The target was the ferredoxin subunit of the biphenyl dioxygenase system from Pseudomonadota.

Target sequence: MSDWVDVAAIGDFPAGAVRSVEVDGAQVAVFNVDGTCYAIEDICPHDGGILTGGVVEGDVVVCPRHGARFCIRTGKVLAPPAYEDVVAFPVRIEAGVVQVRDDRWD

Starting minibinder sequence: SLNLSPGERRMLRRAARKLMERYAKGDSPEAKREGLKEVLEIMDDPEKLAALEEEMRPKVSGEAKFERFMRQLREIIKEMIRELEQ

Folding the sequences together gives this model.
């Protein structure tokens, strides 16, 4: 089992906040969507670019390079030019700290 | 060496271990080595590789990154076998 990685104290990560962190060699974008935190791999499958910095509309992130859309909650692709989902990672709040973990190889 | 960050190496070794555990017939170094060799044999067989890739593809975002992941995984497995032979 891999370790939980600290992202931020919840008081420093209000609704609408976004942060990219490294988790076991993967770059992971963590979002606070209306008080609930979600994490997806910070990569656009279309061209390998990063998703952080893109527009966030509710629970949708829009890739800044070519406008592919992804569900922040699930990683599911919602609009071209990407046609593949991104990996979603578990998030928790532990002792007031937002944490993310790579559970792919449990 | 594969020029991997410590985190990337740790992730790849976890993935390799998970696959090895499907085929290893015990916890001895010999059983582990044979399990890793079975994984390599699967990766060298096009039909078995295609099935493995279909299972693993959702775990890695992006086609180009997935192809790189599979190449790195194969090399990590070879490295782990060499460690067990030392």
């Amino acid at each position: 089992m891999s370790d939980w990685v600290d992202v931020a104290a919840i008081g420093d990560f209000p609704a609408g906040a976004v942060r990219s962190v490294e988790v076991d060699g993967a770059q992971v974008a963590v979002f606070n969507v209306d008080g609930t935190c979600y994490a997806i791999e910070d990569i656009c499958p279309h061209d390998g670019g990063i998703l952080t910095g893109g527009v966030v509309e509710g629970d949708v992130v829009v890739c800044p390079r070519h406008g592919a859309r992804f569900c922040i909650r699930t990683g599911k692709v919602l609009a071209p030019p990407a046609y593949e989902d991104v990996v979603a990672f578990p998030v928790r709040i532990e002792a007031g700290v937002v944490q993310v973990r790579d559970d792919r190889w449990d | 060496s594969l020029n991997l960050s410590p985190g990337e190496r740790r992730m790849l070794r976890r993935a390799a271990r998970k696959l090895m555990e499907r085929y290893a017939k015990g916890d001895s170094p010999e059983a582990k080595r044979e399990g890793l060799k079975e994984v390599l044999e699967i990766m060298d067989d096009p039909e078995k590789l295609a099935a493995l890739e279909e299972e693993m593809r959702p775990k890695v975002s992006g086609e180009a990154k997935f192809e790189r992941f599979m190449r790195q995984l194969r090399e990590i497995i070879k490295e782990m076998i060499r460690e067990l032979e030392q």

All structures were modeled, and the effects on binding are predictions that no experiment has tested.

## Trial 1: positions 64 and 65

Changing A to R at position 64 and K to Q at position 65, both in helix 4, was computed to be favorable, and this design became the incumbent. K65 had formed a salt bridge with target E41, whereas Q65 lay against target I43. R64 made no lasting contact, but binder R57 gained a salt bridge to target E84. The new contacts may have outweighed the lost one, though neither mutation could be credited alone.

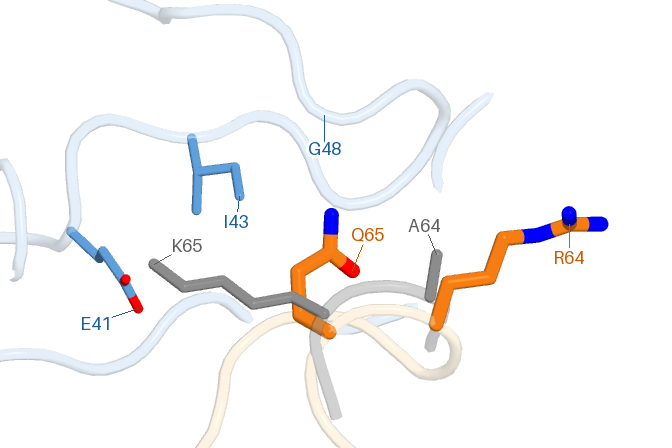
K to Q at 65 and A to R at 64 near target E41, I43 and G48, with old side chains gray, new ones orange and target residues blue. In every panel, a dashed line is a polar contact in that particular model; the description keeps to bonds found in a majority of the models.

## Trial 2: positions 14 and 61

R to S at position 14 with S to Y at position 61 ranked far worse than the incumbent, and the binder could not be placed reliably. In helix 1, R14 had bridged target D24 and D102, while the loop residue S61 had hydrogen-bonded to target E41 and the backbone of V87. Serine cannot replace those salt bridges, and tyrosine was probably too bulky for the loop's niche.

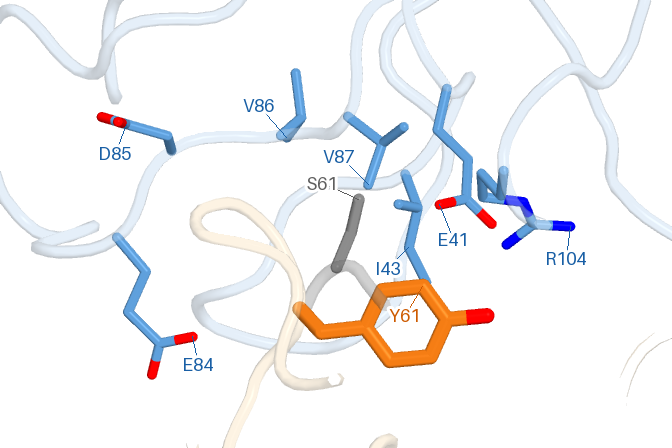
S to Y at 61, overlaid on the earlier pose, among target E41, V86 and V87.

## Trial 3: positions 57 and 69

R to L at position 57 and F to I at position 69 were computed to be strongly unfavorable together. No convincing complex emerged. Leucine removed the helix 3 charge that had paired with target E84, and isoleucine removed the helix 4 ring that had rested on target W105. Either loss could have been responsible.

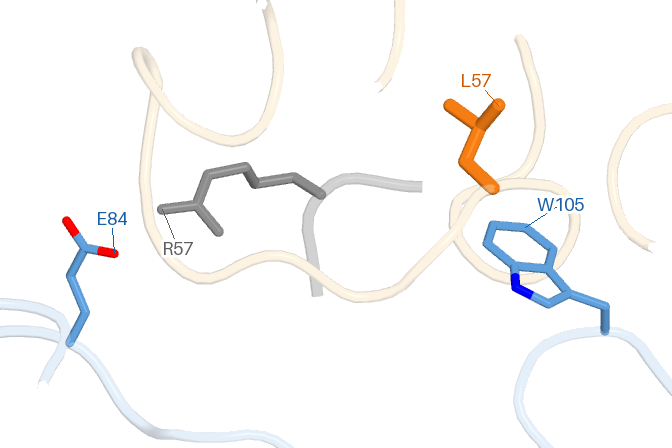
R to L at 57, overlaid on the earlier pose, with target E84 and W105.

## Trial 4: positions 8 and 65

With E to D at position 8 and Q to R at position 65, the design ranked worse. In helix 1, E8 had leaned on target G25, which the shorter aspartate only grazed. R65 stayed against target I43 and restored a salt bridge to E41, and binder R14 gained contact with target W105. These additions evidently did not offset the cost, which may have come from shortening residue 8.

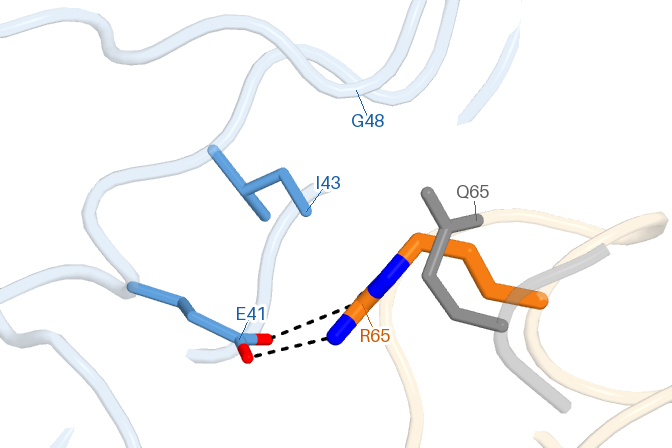
Q to R at 65 beside target E41, I43 and G48.

## Trial 5: positions 60 and 63

V to A at position 60 plus E to H at position 63 ranked far worse, leaving the binding mode uncertain. The loop residue V60 had only brushed target V87. E63 had hydrogen-bonded to target E84 through its own backbone, despite their like charges. Removing that repulsion might have been expected to help, so the contacts did not explain the result.

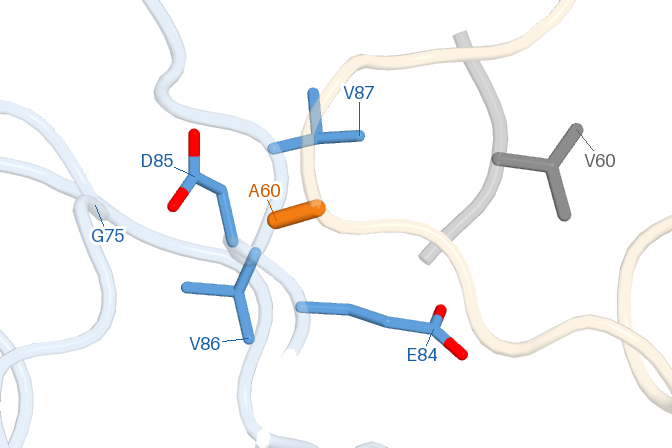
V to A at 60, overlaid on the earlier pose, near target E84, V86 and V87.

## Trial 6: positions 17 and 65

The pairing of R to E at position 17 with Q to L at position 65 was computed to be unfavorable. Residue 17 had no persistent target contact in either form, and L65 met target I43 as glutamine had. The contacts gave no clear reason, although reversing a positive charge could have been costly against such an acidic target.

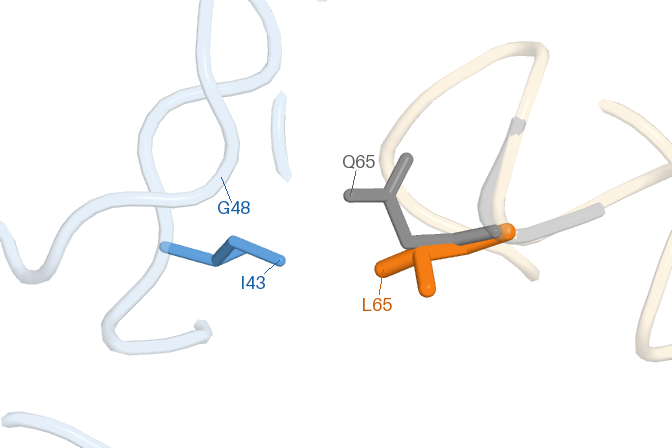
Q to L at 65 beside target I43 and G48.

## Trial 7: positions 65 and 69

Q to L at position 65, now with F to I at position 69, ranked far worse and gave no dependable placement. Q65 had contacted target I43, and F69 target W105. Since L65 had allowed a defined complex in trial 6, while neither I69 design did, losing the aromatic ring seemed the likelier cause.

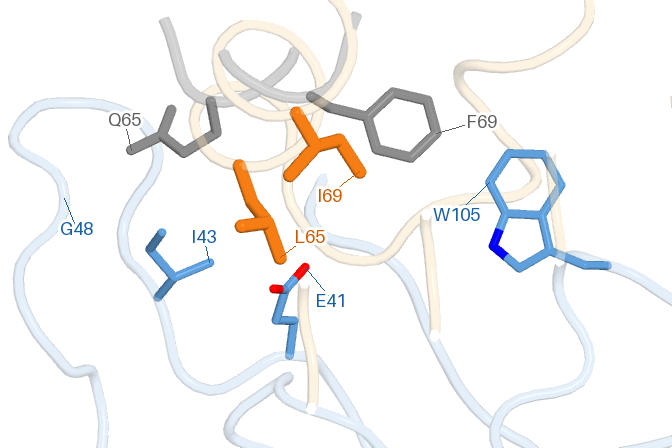
Q to L at 65 and F to I at 69, overlaid on the earlier pose, with target I43 and W105.

## Trial 8: positions 11 and 61

M to E at position 11 with S to F at position 61 was computed to be highly unfavorable, and the arrangement of the chains was unresolved. M11 in helix 1 had rested against target W105, so glutamate put a charge into a hydrophobic contact. Phenylalanine added bulk at 61 and removed the serine hydroxyl, presumably sacrificing hydrogen bonds to target E41 and V87.

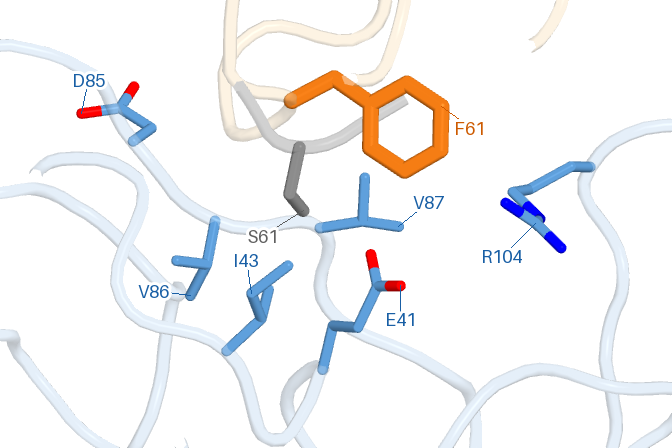
S to F at 61, overlaid on the earlier pose, among target E41, V86 and V87.

## Trial 9: positions 8 and 15

Two helix 1 mutations, E to N at position 8 and A to L at position 15, ranked far worse, with no reliable complex. E8 had touched target G25, and A15 had sat against target W105. Where a methyl group already reached the tryptophan, leucine may have found no room.

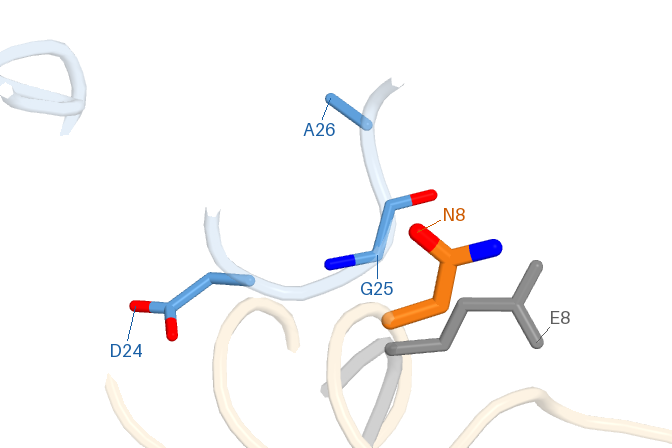
E to N at 8, overlaid on the earlier pose, near target D24, G25 and A26.

## Trial 10: positions 57 and 63

R to Q at position 57 and E to D at position 63 together ranked far worse, and the binder's position became uncertain. Both original residues had engaged target E84. Glutamine gave up the charge needed for a salt bridge, while aspartate kept the like charge on a shorter side chain, possibly disturbing the backbone hydrogen bond.

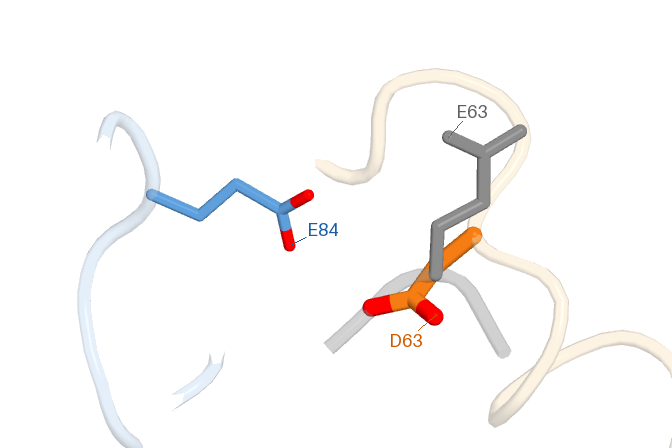
E to D at 63, overlaid on the earlier pose, next to target E84.

## Trial 11: positions 7 and 11

Introducing G to R at position 7 and M to R at position 11 was computed to be strongly unfavorable. G7 had skimmed target D24 and G25, whereas R7 lay across target E22, G25 and Q27. R11 left target W105, touching G25 and bridging E41 but approaching the target's positive R104.

Binder R10 switched from target D24 to E22, binder E8 lost target G25, and binder K18 lost its hydrogen bond to target D106. Helix 1 appeared to have shifted, with the new contacts a poor exchange for the old.

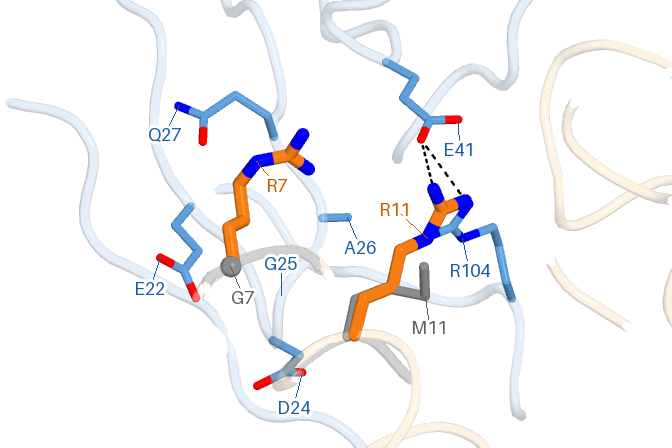
M to R at 11 and G to R at 7, with the old binder overlaid on the new pose, near target E22, G25, E41 and R104.

## Trial 12: positions 7 and 11

G to T at position 7 with M to D at position 11 ranked far worse and yielded no trustworthy model of the complex. Threonine added a branch close to target D24 and G25. Aspartate was probably too short and polar to replace methionine against target W105, and nearby target acids may have repelled it.

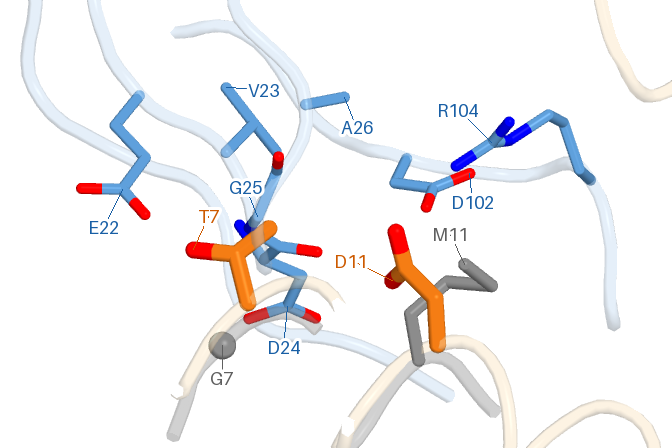
M to D at 11 and G to T at 7, overlaid on the earlier pose, near target D24, G25 and D102.

## Trial 13: positions 11 and 56

M to F at position 11 and M to F at position 56 were computed to be very unfavorable as a pair. Both rings still met target W105, and F11 also reached target R104. Binder R14, however, gained contact with the tryptophan and lost its salt bridge to target D24. The extra bulk may have rearranged this cluster at the expense of a useful charge pair.

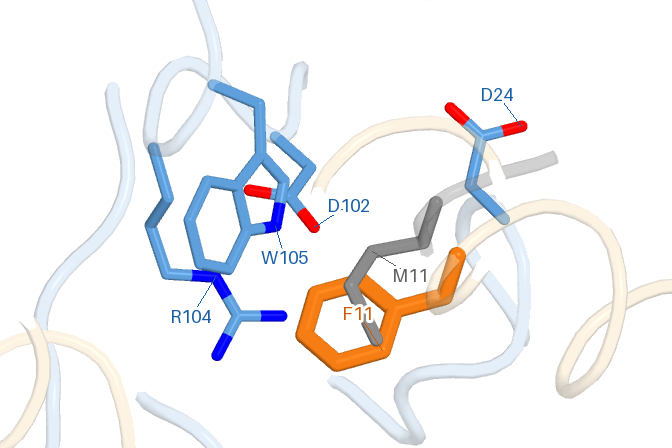
M to F at 11 among target D24, D102, R104 and W105.

## Trial 14: positions 5 and 11

The design carrying S to F at position 5 and M to K at position 11 ranked far worse, without a well-defined binding mode. S5, in a loop, had made only glancing contact with target E22 and G25. Lysine brought a charge near target W105 and R104, a plausible liability, though the phenylalanine could also have contributed.

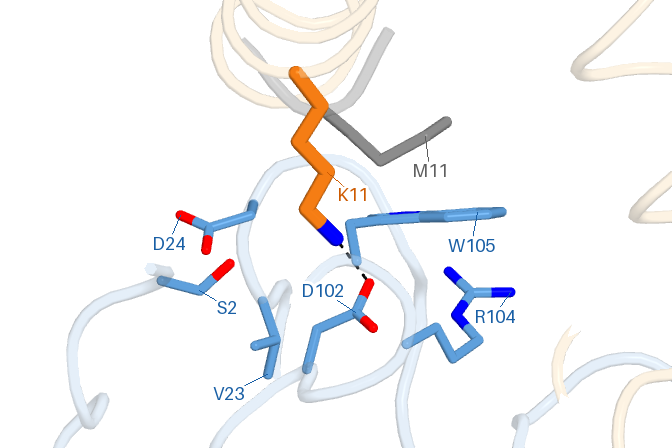
M to K at 11 near target D24, D102, R104 and W105.

## Trial 15: positions 8 and 69

E to Q at position 8 with F to V at position 69 was computed to be highly unfavorable, and the interface could not be modeled with confidence. Glutamine kept the length with which E8 had reached target G25, but not its charge. Valine, like isoleucine earlier, probably could not cover target W105 as phenylalanine had.

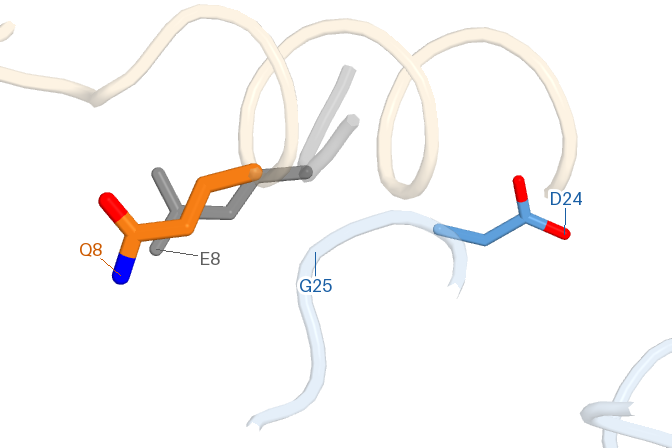
E to Q at 8 beside target D24 and G25.

## Trial 16: positions 10 and 11

Combining R to Q at position 10 with M to L at position 11 ranked far worse, with no secure placement. Glutamine could not reproduce R10's salt bridge to target D24. Leucine remained hydrophobic, but its branched shape may have fitted target W105 less well than flexible methionine.

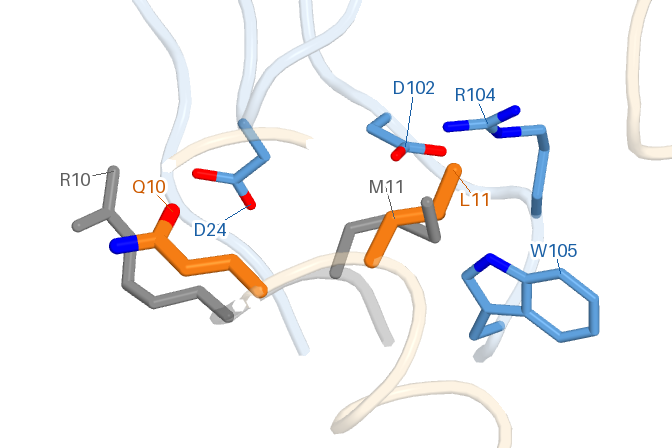
R to Q at 10 and M to L at 11, overlaid on the earlier pose, with target D24 and W105.

## Trial 17: positions 37 and 58

K to E at position 37 with P to K at position 58 ranked better, and both mutations joined the incumbent. Residue 37 in helix 2 had no stable target contact before or after, and residue 58 still only brushed target V87. Binder R57 lost its salt bridge to target E84, so that pairing was dispensable here. The contacts did not account for the gain, though replacing proline may have eased the backbone of helix 3.

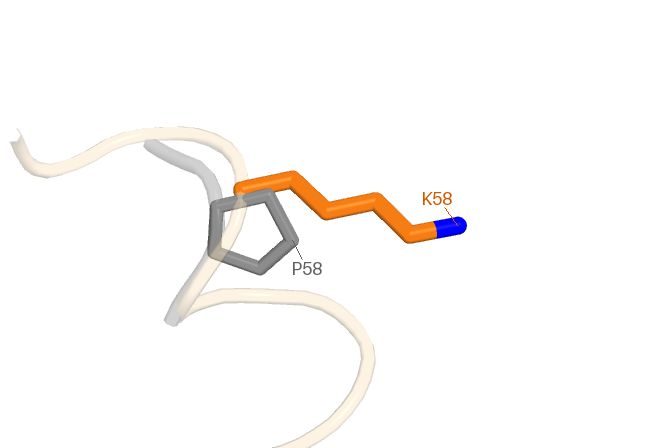
P to K at 58, with no target residue near enough to be drawn.

## Trial 18: positions 49 and 56

Two helix 3 mutations, L to S at position 49 and M to V at position 56, were computed to be favorable and were carried forward. Neither residue at 49 steadily touched the target, while V56 kept methionine's contact with target W105. Binder K18 and L19 now also met the tryptophan, although binder M11 left it and K18 lost its hydrogen bond to target D106. The smaller valine may have let the ring settle differently, but its effect was not separated from that of S49.

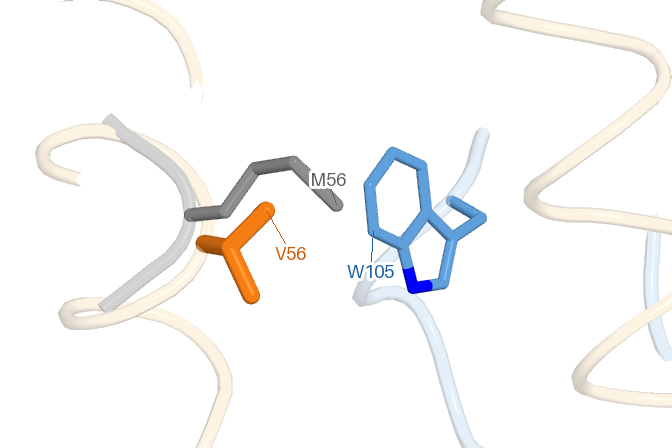
M to V at 56 beside target W105.

## Trial 19: positions 18 and 59

K to Y at position 18 and K to E at position 59 ranked far worse than the updated incumbent, and no credible complex resulted. K18 had lain against target W105 and D106, while K59 had contacted target R104 and W105 and hydrogen-bonded with R104. Lysine offers both a hydrocarbon stem for packing and a positive tip, a combination that probably suited this acidic surface better than either replacement.

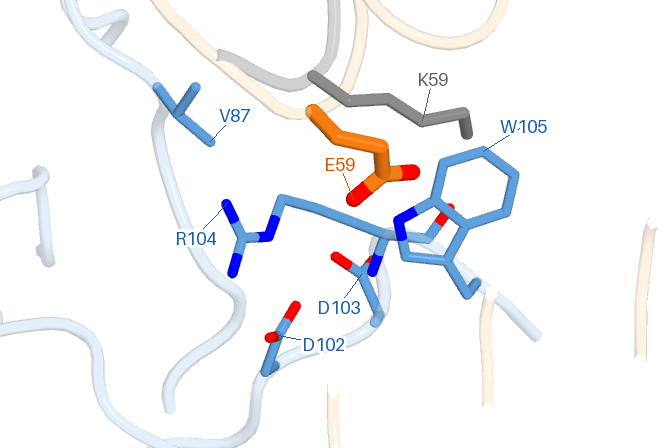
K to E at 59, overlaid on the earlier pose, near target D102, R104 and W105.

## The resulting design and the target's preferences

The best design came from trial 18 and ranked far better than the start. It carried E37, S49, V56, K58, R64 and Q65.

Final sequence: SLNLSPGERRMLRRAARKLMERYAKGDSPEAKREGLEEVLEIMDDPEKSAALEEEVRKKVSGERQFERFMRQLREIIKEMIRELEQ

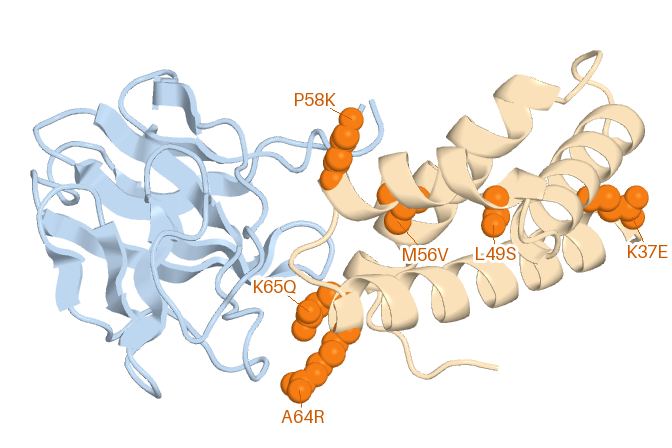
The final complex, with the target pale blue, the binder pale orange and side chains that differ from the start shown as orange spheres.

The predictions favored a binder that surrounded target W105 with A15, K18, L19, V56, K59 and F69. They pointed to small side chains at 15 and 56, an aromatic ring at 69, a hydrophobic residue at 19 and lysines at 18 and 59. Because mutations always came in pairs, these preferences remained inferences.

Around that center, the favored designs kept arginines at 10 and 14 for target D24, with R14 also reaching D102, and a small hydrogen-bonding serine at 61 for target E41 and V87. Binder E8 rested on target G25, the backbone of binder E63 engaged target E84, and a neutral, polar glutamine at 65 met target I43.

The predictions argued against aromatic residues at 61, branched aliphatic residues at 69, added bulk around the tryptophan and loss of positive charge at 10, 14, 18 or 59. Every design that replaced binder M11 also ranked far worse, even though its tryptophan contact later disappeared. Overall, they favored a close fit around target W105 with the neighboring polar anchors preserved, and an extra salt bridge was no assurance of a better design.